Designing a nanobody against N-alpha-acetyltransferase 40

The surface this nanobody covers on N-alpha-acetyltransferase 40, from Paramuricea clavata, consists mainly of an exposed strand near the N-terminus and a neighboring helix with a hydrophobic face. Nothing here is measured: structures and outcomes alike are computed.

Target: MSEDNAWYLIAKDGSGKAVGLSHFRFDLDNEIEVLYCYEIQLDKSVRNKGLGKFIMQILQLLAHRYNMQKVMVTVFKDNEKAVNFFTKLLKFEIDETSPSYYDPLHPEGYCYEIMSRPVMKTAS

Starting nanobody: QVQLQESGGGLVQAGGSLRLSCAASEHISSTNATGWFRQAPGKEREFVAAILLPRPLLYYADSVKGRFTISRDNAKRTQYLQMSSLKPEDTAVYYCAALGIDDDDSPNVLFFYWGQGTQVTVSS

Predicted complex (target, then binder):
Amino acid sequence: MSEDNAWYLIAKDGSGKAVGLSHFRFDLDNEIEVLYCYEIQLDKSVRNKGLGKFIMQILQLLAHRYNMQKVMVTVFKDNEKAVNFFTKLLKFEIDETSPSYYDPLHPEGYCYEIMSRPVMKTAS
Amino acid sequence: QVQLQESGGGLVQAGGSLRLSCAASEHISSTNATGWFRQAPGKEREFVAAILLPRPLLYYADSVKGRFTISRDNAKRTQYLQMSSLKPEDTAVYYCAALGIDDDDSPNVLFFYWGQGTQVTVSS
């Protein structure tokens, strides 16, 4: 894994002001090529307006273009909006690398989940 | 500063068609993706369609697949959303968006822009 693989997406409003940010990388996770989204932040002025979903769908398309197997995120368990966003809106599932998957007897010992969605080959 | 201008919205009867256009006010150094999202009253913004460039990869929300077609005229720096078989549920403000590089020396930094929106109203 290399720090030089960092990608940034910066959302700007009509005045040119940065109002959103995503940091993602193309990486190997347990020998699987993935697009890992490390961060997605939206300013209050643009939250809950579908921009986050749009950004994540573009990341899915980029992952497809570069032959990645899945898109991955880490989500804090107490962030109910983010959990619902990824699981209900974007259909992400708990990844097998998540603590709740491989250490199910100690779910309270972890503050996060690792979630993923496979990259589908279909485009049209 | 790049500005996107949507046009082509209006009132149309259910089952009808409408073509939205979106033009950039100035050249974006390199465009990586263009797309549309929409927002109905009282609802969150919803992804509609996208083109990932330069080799086109098209993506549509399930709710519009088969009815809407996204396209782009690269020479005019204009993108289009052809909407057919319109339903009252398609009533929304439609926003165009673009993702691109402003500085060729920083190709891993993508800037995301969106327009002011155009109203589409589908009467039953």

Numbering is sequential along each chain, with no antibody scheme. The binder's CDR3 pairs with the target strand through backbone hydrogen bonds at Tyr8, Ile10 and Lys12, while CDR2 and the framework lean on the helix from Leu51 to Arg65. Each variant mutates the current lead, initially this starting sequence.

The first variant is A50F+N108I. The binder's Ala50 grazes target Leu61, while its Asn108 hydrogen-bonds to the Ala6 backbone and rests on Trp7. If you make these mutations, predicted binding goes down. Phe50 packs against target Leu61, and Ile108 keeps Trp7 but now bonds to Ala6 through its backbone. Losing the polar side chain may cost something, though either mutation could be responsible.

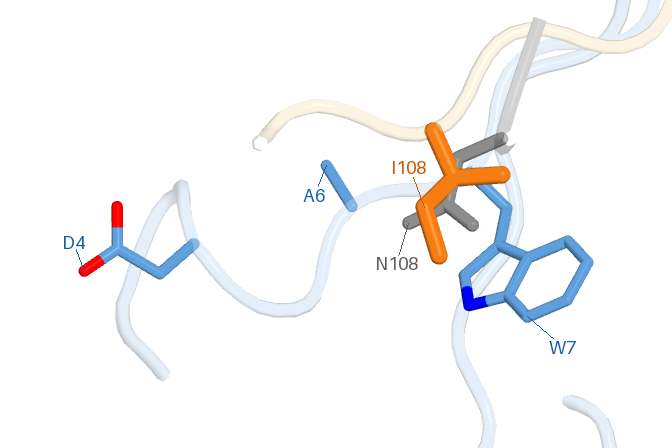
N108I beside target Asp4, Ala6 and Trp7, with the old side chain gray, the new one orange and target residues blue. Only one of the repeated predictions is pictured each time, with dashes for its possible hydrogen bonds; some don't hold up in repeat predictions, and the text doesn't count them.

In V109A+L110W+Y113D, the original binder residues contact target Ile10, Trp7 and Lys12, respectively. Relative to the current lead, the predicted interaction is far weaker. No reliable complex emerges, so any explanation is a guess: tryptophan may crowd the strand while the other mutations remove packing.

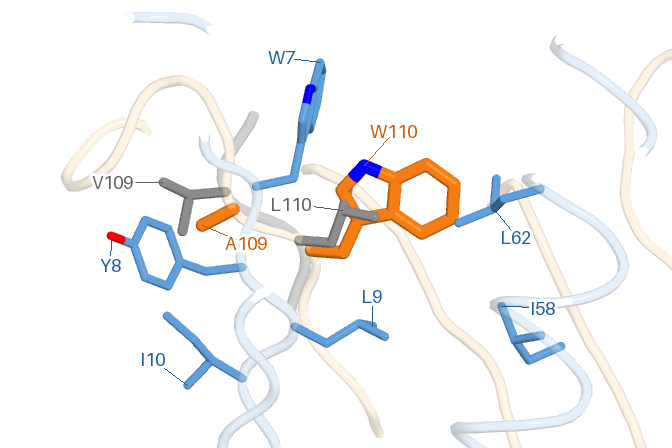
L110W and V109A near target Trp7, Ile10 and Leu62.

L57S+P107F+N108W changes the binder's Leu57 and Pro107, which brush target His64 and Trp7, along with Asn108. Predicted binding is much worse than that of the current lead, and the nanobody finds no convincing position. Adjacent aromatic rings may be too bulky where CDR3 meets the strand.

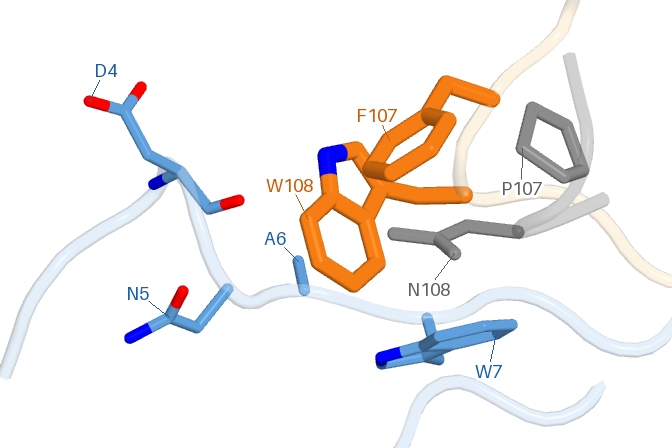
N108W and P107F near target Asp4, Ala6 and Trp7.

G35K+V109I+F112M alters the binder's Gly35, which has no lasting contact, Val109 on target Ile10, and Phe112 on target Ala11 and Phe54. Binding is expected to be far weaker, with no dependable placement. A lysine where glycine sat could disturb the nanobody itself, but the mutations cannot be separated.

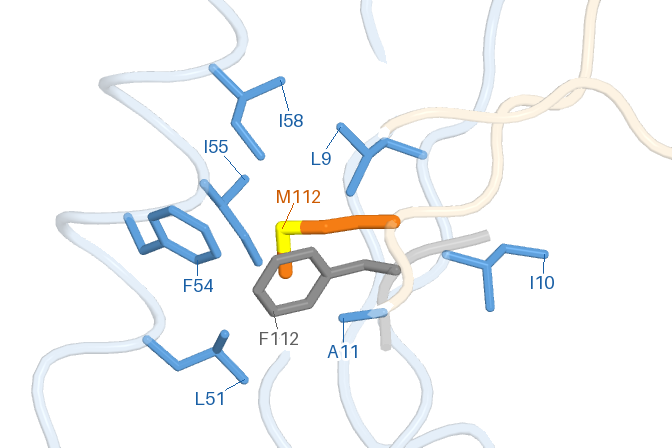
F112M among target Leu9, Ala11, Phe54 and Ile58.

F111A removes a binder ring that lies across target Ile10 and Lys12. Make this mutation and predicted binding stays about where it is. Alanine hardly reaches either residue, which suggests the ring contributes little. The current lead keeps Phe111.

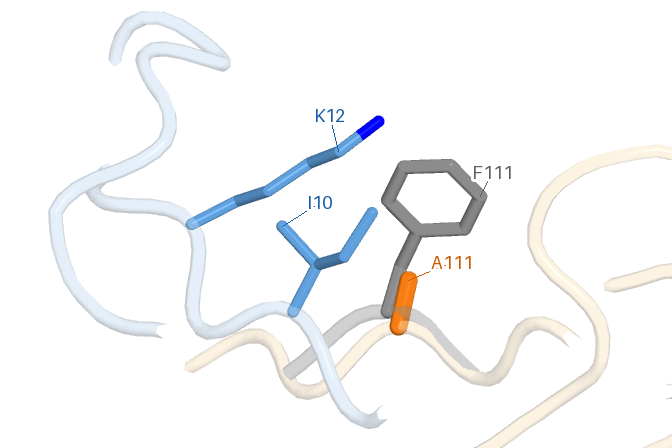
F111A beside target Ile10 and Lys12.

F111L swaps the same ring for a branched side chain. The modelled interaction is weaker than the current lead's. Leucine holds target Ile10 but not Lys12, and the binder's Trp114 loses target Leu51. Since alanine gives up more contact without penalty, lost packing at position 111 does not explain this.

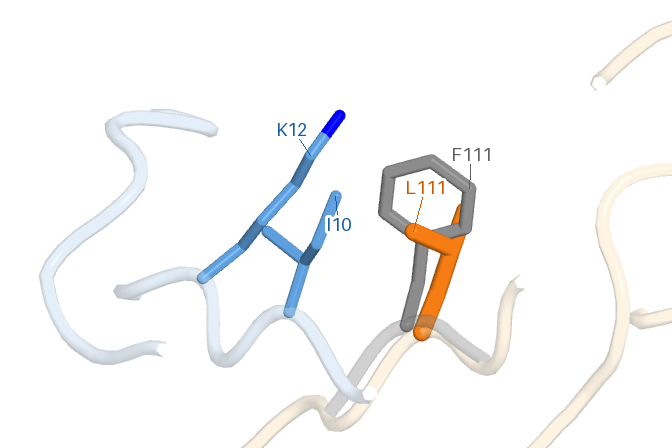
F111L beside target Ile10 and Lys12.

F111I puts leucine's isomer over target Ile10 and Lys12. Predicted binding is on par with that of the current lead. Isoleucine touches both residues and generally suits strands, but brings no gain, so the lead stands.

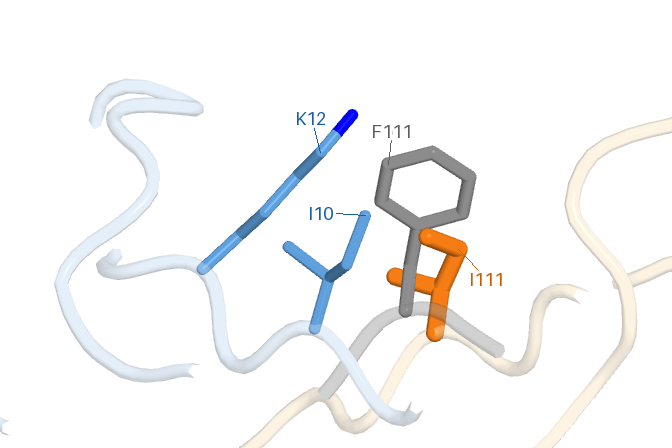
F111I beside target Ile10 and Lys12.

V109F+L110V+F111M rewrites the binder stretch that covers target Trp7, Ile10 and Lys12. Computed binding is weaker. Phe109 adds target Tyr8, Val110 adds Leu9, and Met111 keeps the old contacts. The nanobody also shifts: its Asp103 gains a hydrogen bond to target Tyr66, while its Trp114 leaves target Ala11. The new contacts may come at the expense of overall fit.

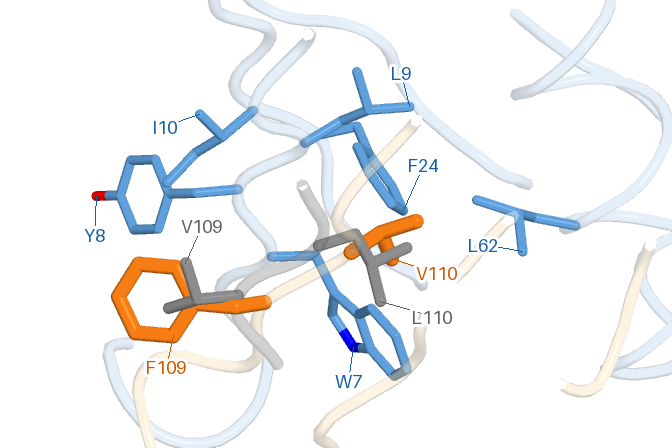
L110V and V109F near target Trp7, Tyr8, Leu9 and Ile10.

F112L replaces the binder ring resting on target Ala11 and Phe54. With this mutation, predicted binding goes up, and the variant becomes the current lead. Leu112 retains those contacts and the backbone bonds to target Ile10 and Lys12, and adds Leu9 and Ile58. A branched side chain probably fits the hydrophobic groove between strand and helix better than a flat ring.

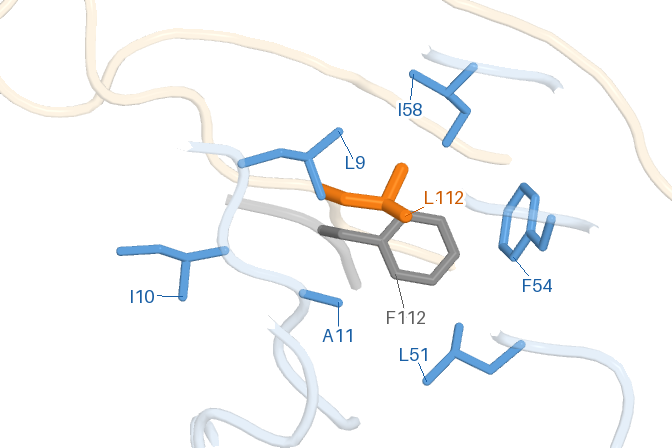
F112L among target Leu9, Ala11, Phe54 and Ile58.

V109I+L112Y changes the binder's valine on target Ile10 and its leucine in that groove. Relative to the current lead, the predicted interaction is far weaker, and no trustworthy complex forms. Tyrosine may force a hydroxyl into hydrophobic surroundings. However, V109I also appears in an earlier collapse and could share the blame.

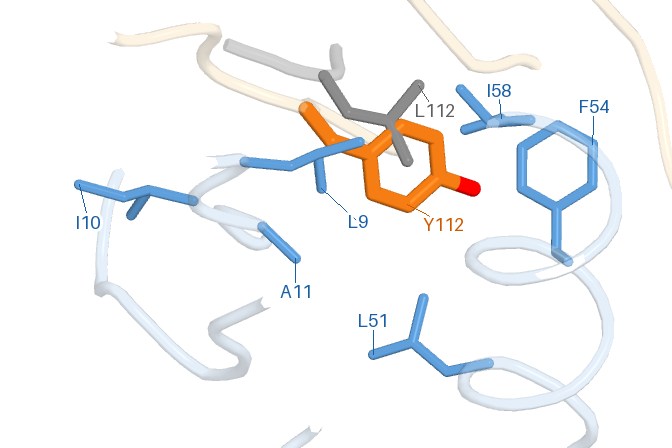
L112Y among target Leu9, Ala11, Phe54 and Ile58.

N32W+N108R mutates the binder's Asn32, which skims target Tyr66, and Asn108, beside target Ala6 and Trp7. Predicted binding roughly matches that of the current lead, which stays. Trp32 reaches target Trp7, Leu62 and Tyr66, and Arg108 hydrogen-bonds to the Asp4 backbone. Meanwhile, the binder's Leu110 loses target Trp7 and Leu62, so the tryptophan may simply take over its packing.

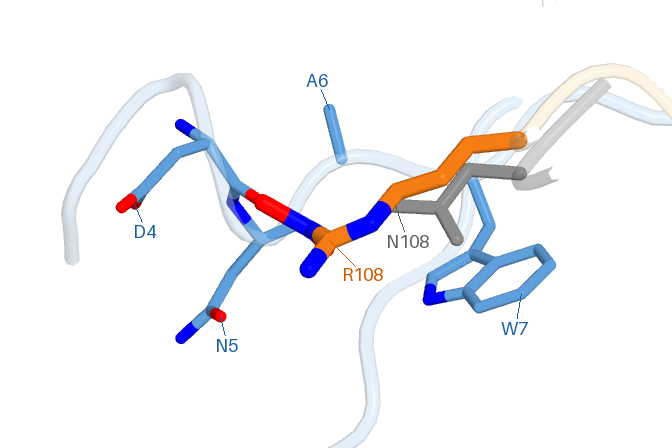
N108R near target Asp4, Asn5, Ala6 and Trp7.

F111E+L112M replaces the binder's ring over target Ile10 and Lys12 and its leucine in the groove. Binding is predicted to be weaker. Glu111 forms a salt bridge with target Lys12 but leaves Ile10, Met112 keeps the groove contacts, and the binder's Arg45 loses target Phe54. An exposed salt bridge may repay little, and flexible methionine may fit less snugly.

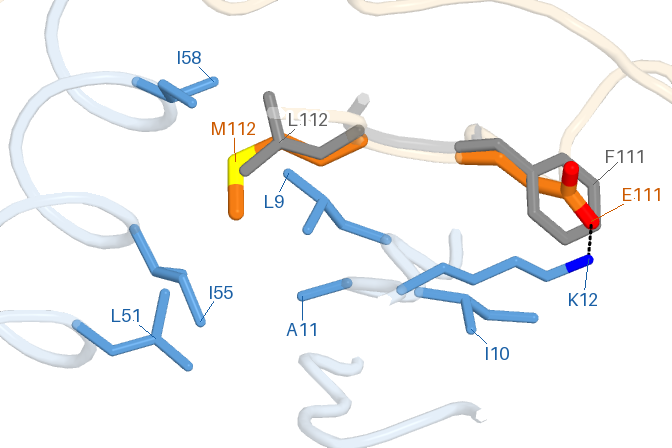
L112M and F111E near target Leu9, Ile10, Lys12 and Ile58.

L52Y+P54R+L57T lies in CDR2, where the binder's Leu52 rests on target Arg65, while Pro54 and Leu57 brush Arg65 and His64. If you make these mutations, predicted binding rises, and all three carry forward. Tyr52 stays on target Arg65 and hydrogen-bonds to the backbone of Leu61 and Leu62, while the other two make no lasting contact. The binder's Leu53 loses a bond to target Arg65, and its Leu99 leaves target Leu9. Tyrosine's hydroxyl plausibly outweighs these losses, though it is not tested alone.

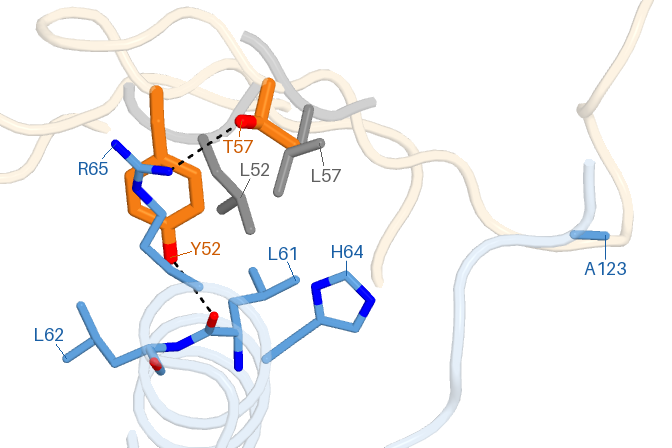
L52Y and L57T near target Leu61, Leu62, His64 and Arg65.

T34L+T57Q+F111L changes two binder threonines without stable target contacts, plus the ring over target Ile10 and Lys12. The modelled interaction is stronger than the current lead's, so this variant takes over. Leu34 and Gln57 remain out of contact, Leu111 touches only target Ile10, and the binder's Tyr59 loses a hydrogen bond to target His64. The contacts do not explain the gain, especially as F111L alone fares worse in the starting design.

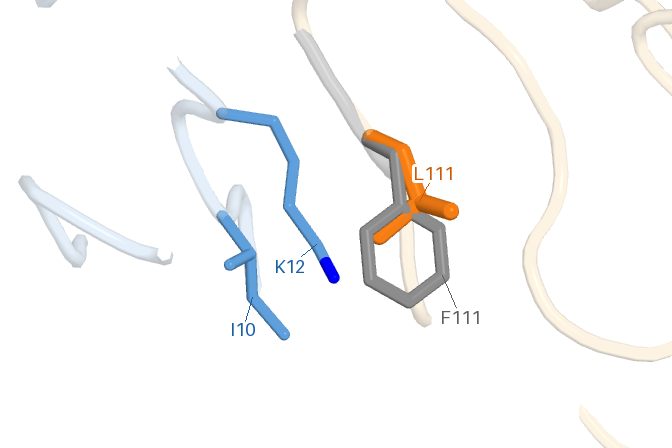
F111L over target Ile10 and Lys12.

L58A+A97L+L110W alters the binder's Leu58 and Ala97, which graze target Ser124 and Phe54, and Leu110, which sits against target Trp7 and Leu62. Predicted binding is far worse than that of the current lead, with no credible arrangement. Both variants containing L110W end this way, hinting that tryptophan is too large here, although neither isolates it.

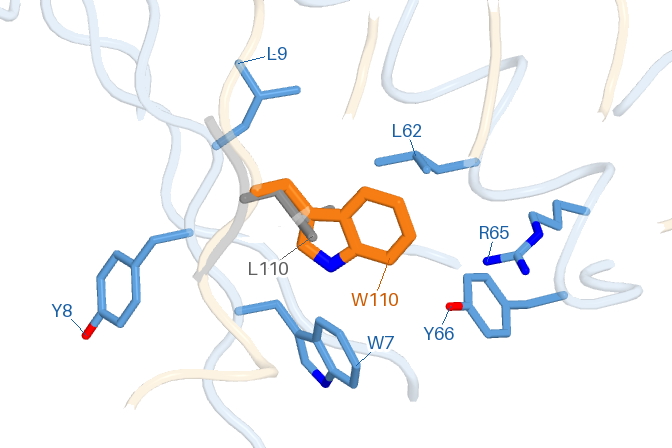
L110W near target Trp7, Leu9, Leu62 and Tyr66.

A33I+L110F enlarges the binder's Ala33, which has no consistent contact, and the same leucine between target Trp7 and Leu62. Binding is expected to be stronger, and both mutations are kept. Ile33 packs against target Leu61, Leu62 and Arg65. Phe110 preserves the old contacts and extends to target Leu9 and Phe24. Both probably fill spare hydrophobic space, and either could drive the gain.

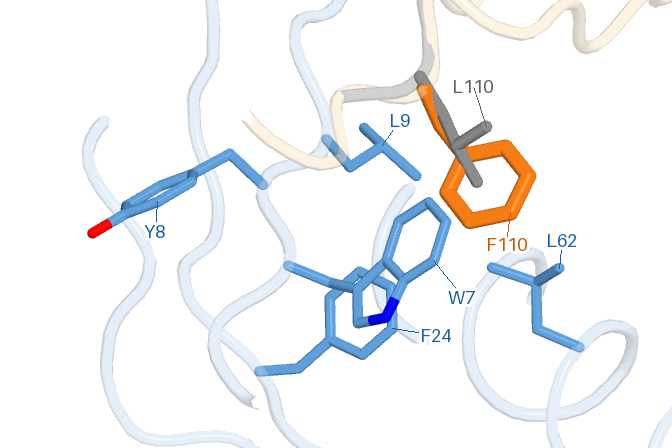
L110F among target Trp7, Leu9, Phe24 and Leu62.

This last variant is the best overall, with a confidently modelled interface and far better predicted binding than the start. It carries A33I+T34L+L52Y+P54R+L57Q+L110F+F111L+F112L.

Final nanobody: QVQLQESGGGLVQAGGSLRLSCAASEHISSTNILGWFRQAPGKEREFVAAIYLRRPQLYYADSVKGRFTISRDNAKRTQYLQMSSLKPEDTAVYYCAALGIDDDDSPNVFLLYWGQGTQVTVSS

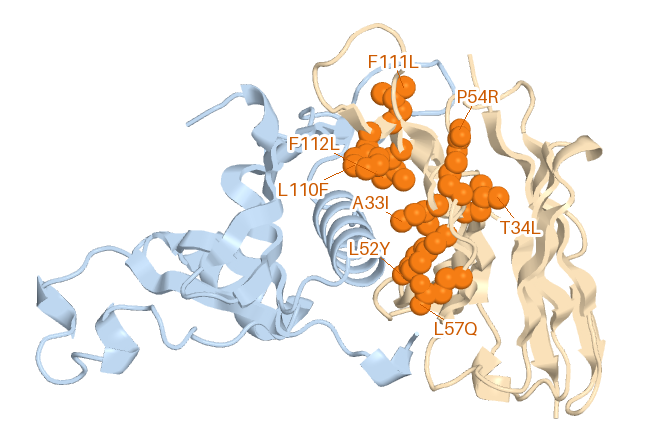
The final complex, with the target pale blue, the binder pale orange and side chains that differ from the start as orange spheres.

The predictions favor a CDR3 that pairs its backbone with target Tyr8, Ile10 and Lys12 and points well-sized hydrophobic side chains toward the helix. The clearest case is leucine at binder position 112, against target Leu9, Ala11, Phe54 and Ile58. Phenylalanine at 110 appears to suit the pocket by target Trp7, Phe24 and Leu62, with the binder's Asn108, Val109 and Trp114 retained on either side. Position 111 seems to need no large side chain.

Along the helix, the predictions favor the binder's framework Phe37 on target Phe54, isoleucine at 33 against target Leu61 and Leu62, and tyrosine at 52 to hydrogen-bond near the helix end. They discourage tryptophan at 110, tyrosine or methionine at 112, replacing Val109, and paired aromatics at 107 and 108, though all these warnings come from combined mutations.